# Shaping a nanobody against a YCII-related protein

The target is a YCII-related domain-containing protein from Actinomycetes, possibly just one domain of it. Its binding site combines a helical surface, rich in charged and aromatic side chains, with neighbouring strands.

Target sequence: MTTYAVLLPGDEAVWEAATREEREQTYARHAEFARLLAERGHRMTGGAELTHSRTAKVVRSTGDGDLTITDGPYAETVEQLSGFYLVDSDDLDDLVRICGIIAGSDGGVEVRAVVDGSTPDGAEPAGGTDIVDEAAVTS

Starting nanobody (VHH): QLQLVESGGGLVQAGGSLRLSCTASGSTFMMGWFRQGPGKEREFVAVIFVDSGNPYYVDSVKGRFTISRDNAKNTLYLQMNSLKSEDTAVYYCAATVGSSPIPQLYWGKGTRVTVSS

Co-folded model of the target and the binder:
């Protein structure tokens, strides 16, 4: 299995202007996405909602020893990352098709493989603990 | 931080009923129940949207389980009827606050339900 990052860039203003019914429909699509992933043999292992991009801190080096720290998103674009899932899958084409369920009017879905560790011959990386396992299993 | 406190788990005979409760410490947009049976992954059971009251259920519990909410008490319920041994699990309350398009869940600590034959 390969781990994929399922990234949700989108126009935050569309969400902020959405009606209650539009927000409910969006969340229902995410529930169906999670259900269908499990039914078709994919495994959602993590994910997070991000705060609005206006709350981001951006740190840049301007030279040796100097930093610039600014508020707001890294790039000032219409679409900003709102959250992500981590999904283990053996079938990228099927995963990508299922992601169509959560692609919406506010933005699309970007799917990228997570680069595995340095273990040879496909052995599992040593010592890995999923950062989000505690959130998924405990409160 | 949103806190979720479950109660109502216990031991019950097959065919019996049990009612789970979950109290949230703050405002929520969607609340629900998930469960994790022995040797299984956590699975969706039911959710309810707080404002509309619209519920959604996994097929295996439709007609047997009812999700509801008392808005005055900020409390979520799951009425479980016609219980089967397959319903044995730790039941987790979950909620989202609706701050972004991706529904990130806050979780309770869970309450154990055991259905005996």
């Amino acid at each position: 299995m390969t781990t994929y990052a399922v990234l949700l860039p989108g126009d935050e203003a569309v969400w902020e202007a959405a009606t209650r019914e539009e927000r409910e429909q969006t969340y229902a699509r995410h529930a169906e996405f999670a259900r269908l992933l499990a039914e078709r043999g994919h495994r959602m292992t993590g994910g997070a909602e991000l705060t609005h991009s206006r709350t981001a801190k951006v740190v840049r080096s301007t030279g040796d020893g100097d930093l610039t720290i600014t508020d707001g998103p890294y790039a000032e674009t219409v679409e900003q990352l709102s959250g992500f899932y981590l999904v283990d899958s053996d079938d990228l084409d099927d995963l990508v098709r299922i992601c169509g369920i959560i692609a919406g009017s506010d933005g699309g879905v970007e799917v990228r493989a997570v680069v595995d560790g340095s273990t040879p011959d496909g052995a599992e990386p040593a010592g890995g603990t999923d950062i989000v396992d505690e959130a998924a299993v405990t409160s | 931080q949103l806190q979720l406190v479950e109660s109502g788990g216990g031991l019950v005979q097959a065919g019996g009923s049990l009612r789970l409760s979950c109290t949230a410490s703050g405002s929520t947009f969607m609340m629900g129940w998930f469960r994790q049976g022995p040797g299984k992954e956590r699975e969706f059971v039911a959710v309810i949207f707080v404002d509309s009251g619209n519920p959604y259920y996994v097929d295996s519990v439709k007609g047997r389980f009812t999700i509801s909410r008392d808005n005055a008490k900020n409390t979520l319920y799951l009425q479980m009827n016609s219980l089967k041994s397959e319903d044995t699990a730790v039941y987790y309350c979950a909620a989202t606050v609706g701050s972004s398009p991706i529904p990130q869940l806050y979780w309770g600590k869970g309450t154990r339900v055991t259905v005996s034959s």

All structures and binding outcomes here are computed, and none comes from an experiment. Residues are numbered sequentially along each chain, without an antibody numbering scheme. Each round makes replacements in the working design, the best so far, and is judged against it.

## The third loop and its aromatic neighbours

Round 1 tries V50T/S99P/P103A. Binder V50 has no steady target contact, while in the third binding loop, CDR3, S99 hydrogen-bonds to target E49 and P103 rests against target Y27 and H30. Predicted binding is weaker. The variant cannot be placed reliably, and no single replacement can be blamed.

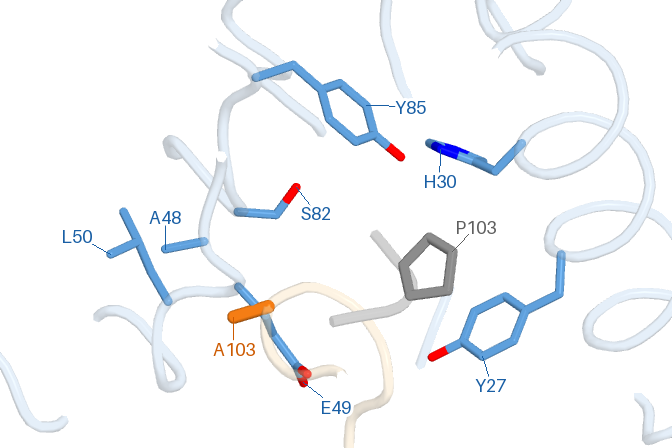
P103A near target Y27, H30 and Y85, with the old side chain gray, the new one orange and target residues blue. Here and below, any dashes link polar atoms that lie close in one sampled model; the text counts only contacts that most of the models share.

Round 2, F29H/I102F, alters two hydrophobic contacts: binder F29 lies against target R23, E24 and Y27, and binder I102 against target H30, E49, G83, F84 and Y85. The pair comes out behind in the prediction. Its placement is uncertain, but either change could disturb the packing.

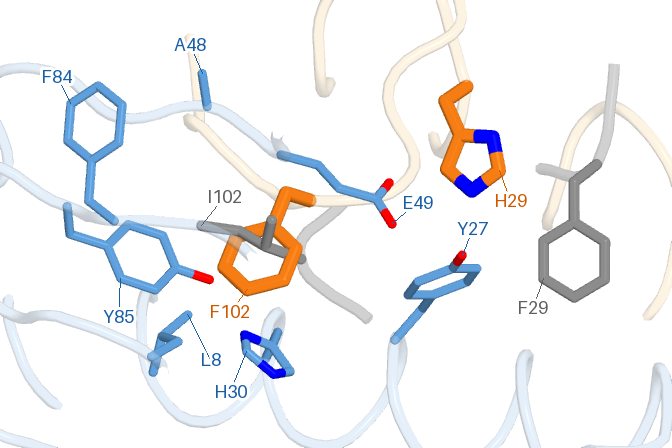
F29H/I102F with target Y27, H30, F84 and Y85.

In round 3, S100F/Q104M replaces two binder residues that hydrogen-bond to target E49. The variant is less likely to bind, by the model. No dependable arrangement emerges, perhaps because nonpolar side chains cannot reproduce those bonds.

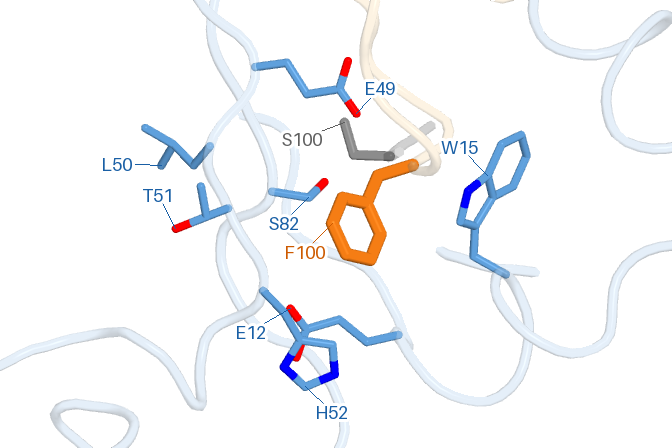
S100F near target W15, E49 and S82.

Round 4 makes F49M/G98K. Binder F49 touches target E24 and Y27, and binder G98 makes a backbone hydrogen bond with target W15. The change is predicted to destabilize the complex, leaving its geometry unresolved. Losing either a flat ring or glycine's backbone freedom could be responsible.

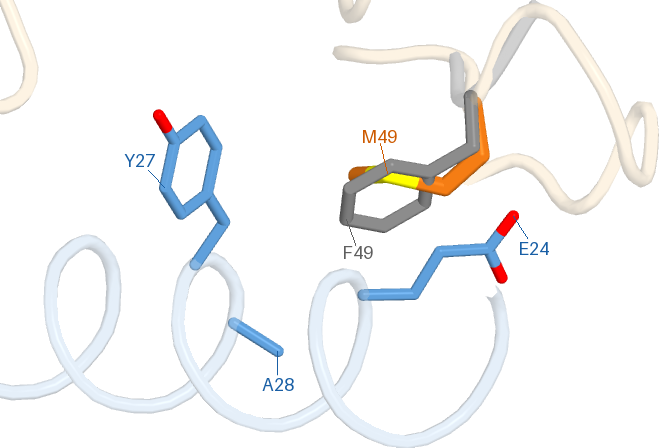
F49M beside target E24, Y27 and A28.

Round 5, F49H/I102G, changes the same binder ring along with the isoleucine lying on the target's strands. Predicted binding weakens, with no clear bound position. Glycine has no side chain to cover the strands, a plausible cost, though histidine may contribute.

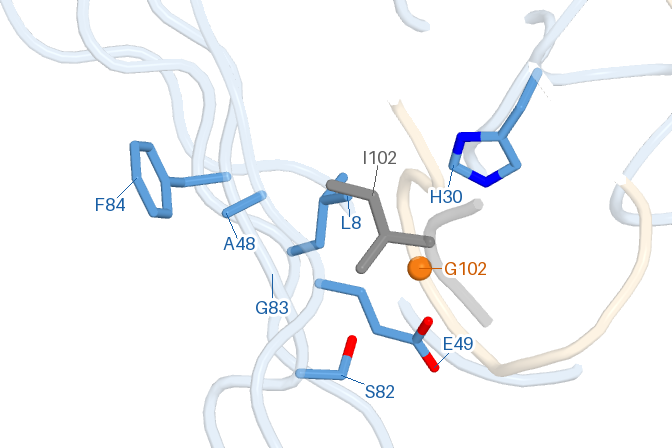
I102G with target L8, H30, G83 and F84.

Round 6 tests F49Y alone, adding a hydroxyl to the binder ring that meets target E24 and Y27. It falls behind in the prediction. Its contacts are uncertain, but the hydroxyl may lack room or a hydrogen-bond partner.

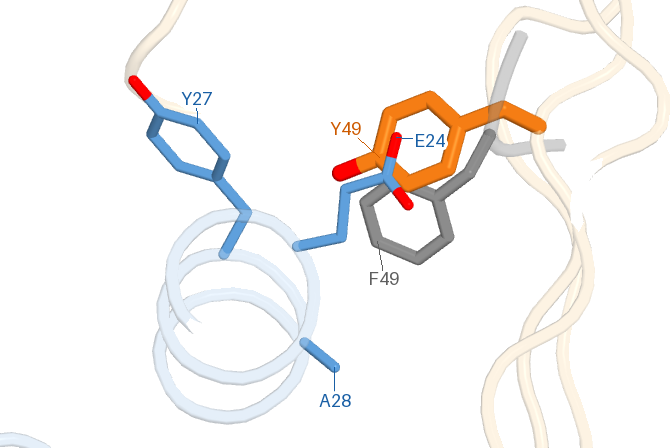
F49Y beside target E24, Y27 and A28.

Round 7 makes I102N, at the binder position touching target H30 and the strands. The model finds binding less likely and offers no trustworthy placement. Asparagine is similar in size but polar, suggesting that this patch prefers a hydrophobic surface.

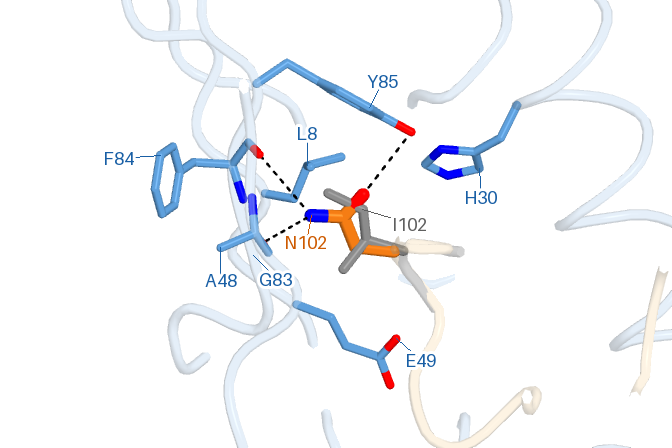
I102N among target H30, E49, F84 and Y85.

## Contacts around target R20, E24 and E49

Round 8 introduces charges through F29E/S99R, where binder F29 touches target R23, E24 and Y27, and binder S99 bonds to target E49. Predicted binding is weaker, and the new contacts are unresolved. Repulsion between the added glutamate and target E24 is one possible cause.

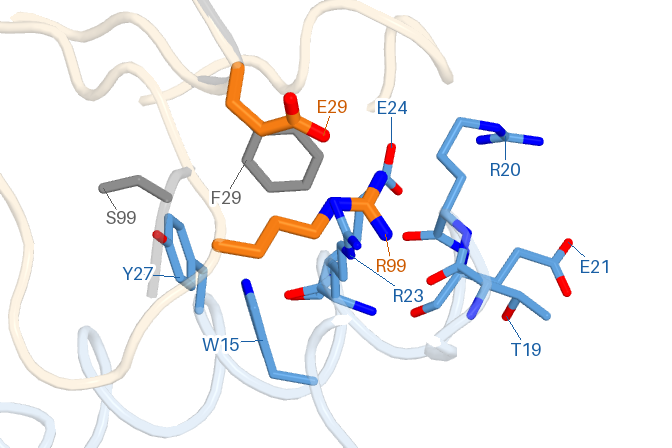
F29E/S99R near target W15, R23, E24 and Y27.

Round 9 tries D51H/P101L. Binder D51 touches target R20, while binder P101 sits against target W15 and S82 and makes a backbone hydrogen bond with H30. The modelled complex is less stable and has no settled geometry. Removing an acid beside arginine, or reshaping the loop, might explain this.

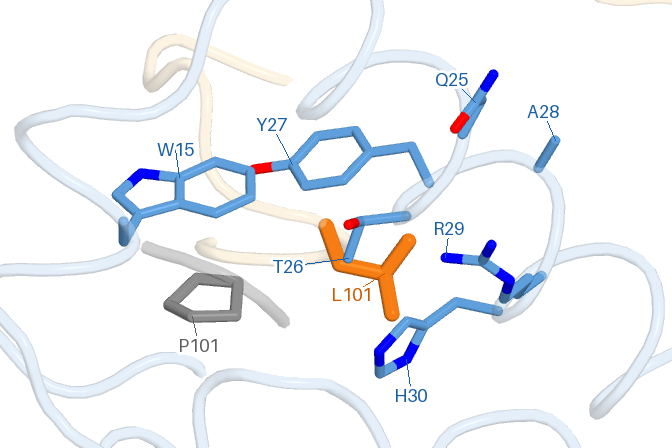
P101L near target W15, Y27 and H30.

In round 10, S52W replaces a binder serine that hydrogen-bonds to target E24. The variant trails in the prediction and finds no convincing fit. Tryptophan may be too bulky to preserve that close polar contact.

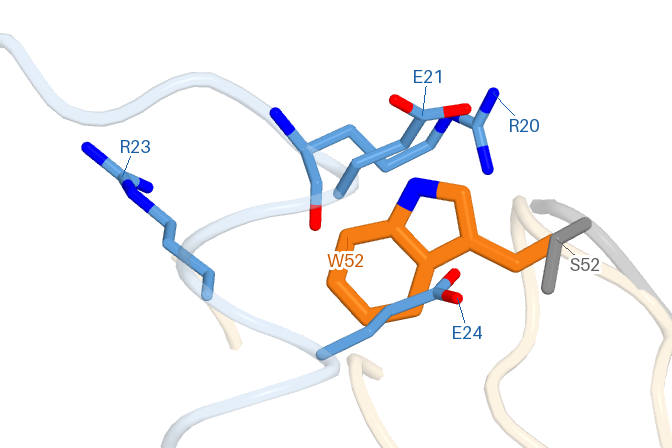
S52W beside target R20, E21 and E24.

Round 11 combines D51E/S52T/G98Y, at binder positions contacting target R20, E24 and W15 respectively. Binding is less likely, by the model, with no reliable structure to inspect. G98Y is the most drastic change chemically, but its effect is not isolated.

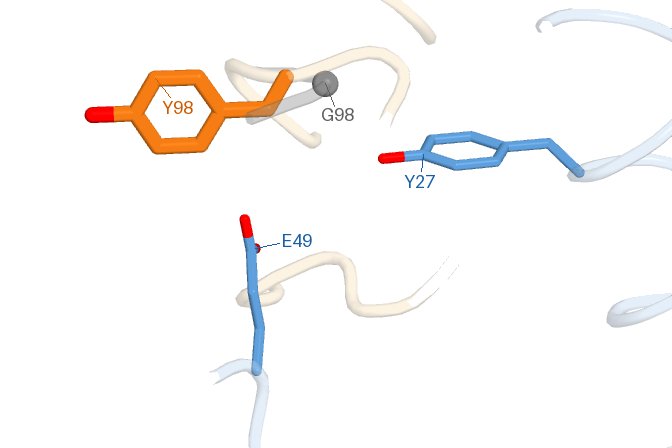
G98Y with target Y27 and E49.

Round 12 makes S100D, where the binder's serine hydrogen-bonds to target E49 and has backbone bonds with both Y27 and E49. This is predicted to destabilize the complex. Placement is doubtful, though repulsion from target E49 is a reasonable inference. The starting nanobody remains the working design.

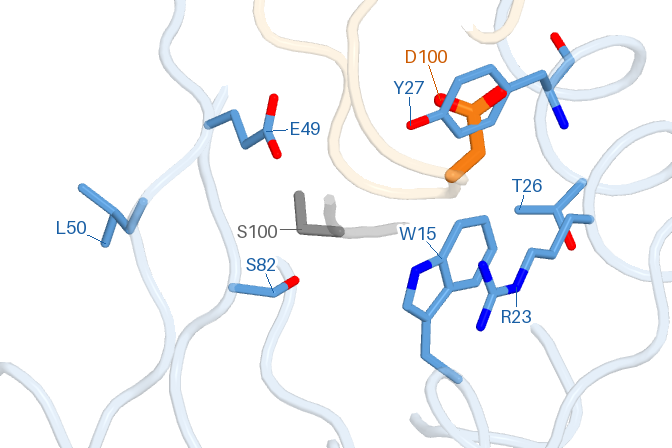
S100D near target W15, Y27 and E49.

## Between the target's helix and strands

Round 13 tries S99K/P101R/I102Y. Binder S99 bonds to target E49, P101 contacts target W15, H30 and S82, and I102 lies on the target's strands. Predicted binding is stronger, and this becomes the working design.

The nanobody shifts on the target. Its K99 now lies against target Y27. Its R101 runs along target W15, T26, Y27 and H30 and forms salt bridges with target E49 and D106. Its Y102 keeps the strand contacts, reaches target L8 and A48, and hydrogen-bonds to target S82.

Elsewhere, binder F34 and R42 gain contact with target R35, while binder F29 leaves target R23 and E24 and binder D51 leaves target R20. Binder E41 also comes near the like-charged target E39. Pairing arginine with two acids plausibly helps, but the three replacements share the credit.

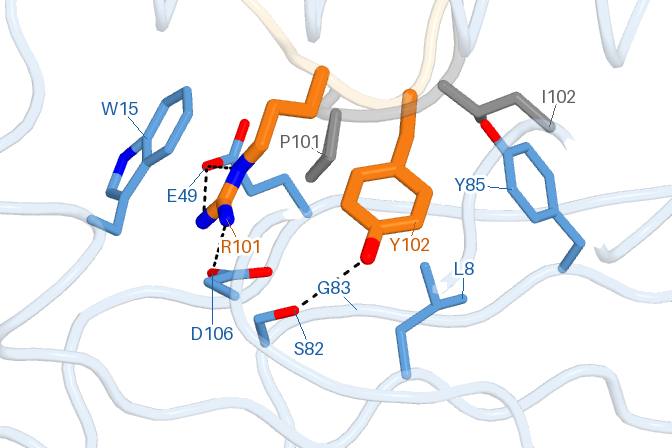
P101R/I102Y with target W15, E49, S82, Y85 and D106.

Round 14 makes R101K/Y102V, replacing the binder arginine that bridges target E49 and D106 and the tyrosine spread across the strands. The pair comes out ahead in the prediction and is carried forward.

Binder K101 keeps the salt bridge to target D106, loses the one to E49 and hydrogen-bonds to S82. Binder V102 touches only target G47, A48 and Y85, while binder P103 gains target Y85 and binder Y56 gains target Q25. These contacts do not readily explain the gain, although a smaller residue at 102 may let the loop settle more comfortably.

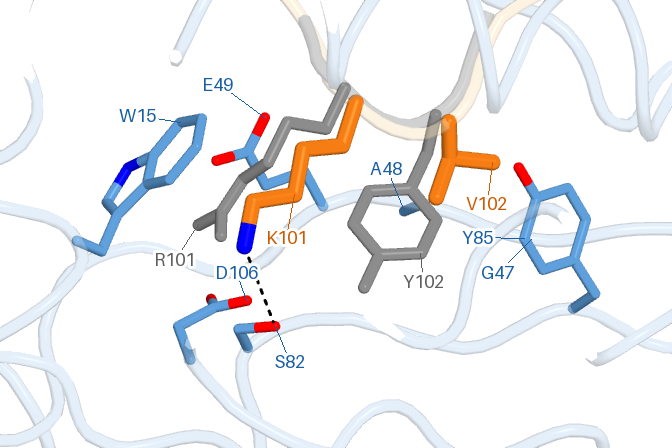
R101K/Y102V with target G47, A48, S82, Y85 and D106.

## The helical flanks

Round 15 tries S52Q/Y56V/L105Y. Binder S52 and Y56 both hydrogen-bond to target E24, with the serine also touching target R20 and the tyrosine target E21 and Q25. Binder L105 rests on target A31, A34 and R35. Predicted binding is far weaker, so the working design stays. No credible arrangement results, possibly because contacts are disrupted at both ends of the helical surface.

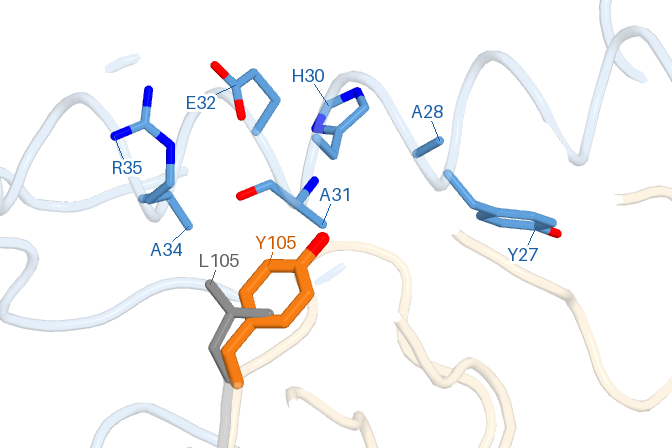
L105Y beside target A31, A34 and R35.

## The loop beside target H30 and Y85

Round 16 makes V102I/P103A. Binder V102 touches target G47, A48 and Y85, and binder P103 touches target H30 and Y85. The replacements are predicted to stabilize the complex, and both are kept.

Binder I102 adds contact with target E49. Binder A103 stays against target H30, and both it and binder K101 gain backbone hydrogen bonds with target Y85. K101 also reaches target T26, while binder M30 loses target A28. Unlike proline, alanine has a backbone NH to donate, which may help alongside isoleucine's extra carbon. P103A was also part of round 1, so either its companions caused that loss or its value depends on the surrounding loop.

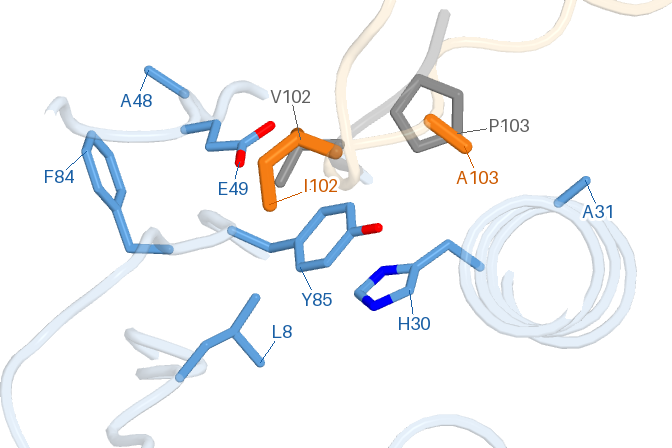
V102I/P103A with target H30, A48, E49 and Y85.

Round 17 tests K101R alone. The binder's lysine forms a salt bridge with target D106 and a hydrogen bond with target S82. The variant is more likely to bind, by the model, and becomes the working design.

Arginine gives up the S82 bond but bridges both target E49 and D106, retaining the backbone bonds, and binder I102 regains target G83. Arginine's broad charged group probably spans the two acids better than lysine's single amine. This suggests that round 14 gained despite its lysine, though the loop has since changed.

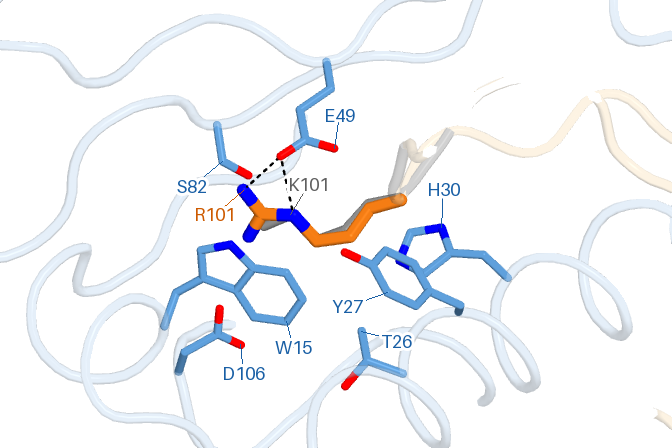
K101R with target W15, H30, E49 and D106.

## The interface as a whole

The best design comes from round 17 and is far ahead of the start in the prediction, with a confidently modelled interface. Its net replacements are S99K/P101R/P103A, with position 102 back at isoleucine.

Final nanobody: QLQLVESGGGLVQAGGSLRLSCTASGSTFMMGWFRQGPGKEREFVAVIFVDSGNPYYVDSVKGRFTISRDNAKNTLYLQMNSLKSEDTAVYYCAATVGKSRIAQLYWGKGTRVTVSS

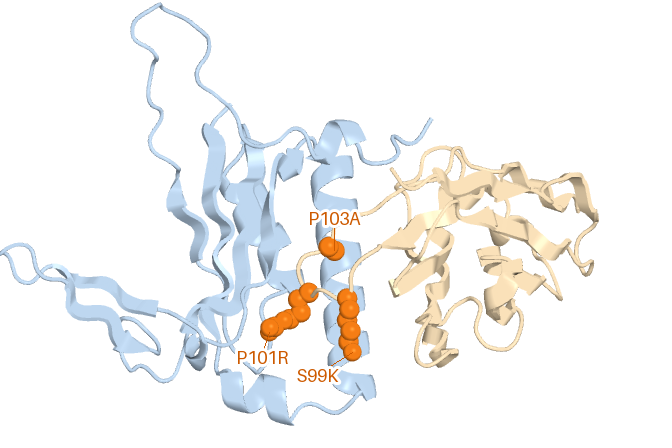
The final complex, target pale blue and binder pale orange, with the S99K/P101R/P103A side chains as orange spheres.

The predictions favor a CDR3 with arginine at 101 to pair with target E49 and D106, a branched hydrophobic residue at 102 against the strands, and alanine at 103 with a backbone bond to target Y85. Lysine at binder position 99 accompanies these, though it is never tested alone. Along the helical surface, they favor keeping binder F29 and F49 against target Y27, binder S52 and Y56 as hydrogen-bond partners for target E24, and binder L105 against target A31, A34 and R35.

The clearest things to avoid, each tested singly in the starting nanobody, are tyrosine at 49, bulky tryptophan at 52, acidic aspartate at 100 and polar asparagine at 102.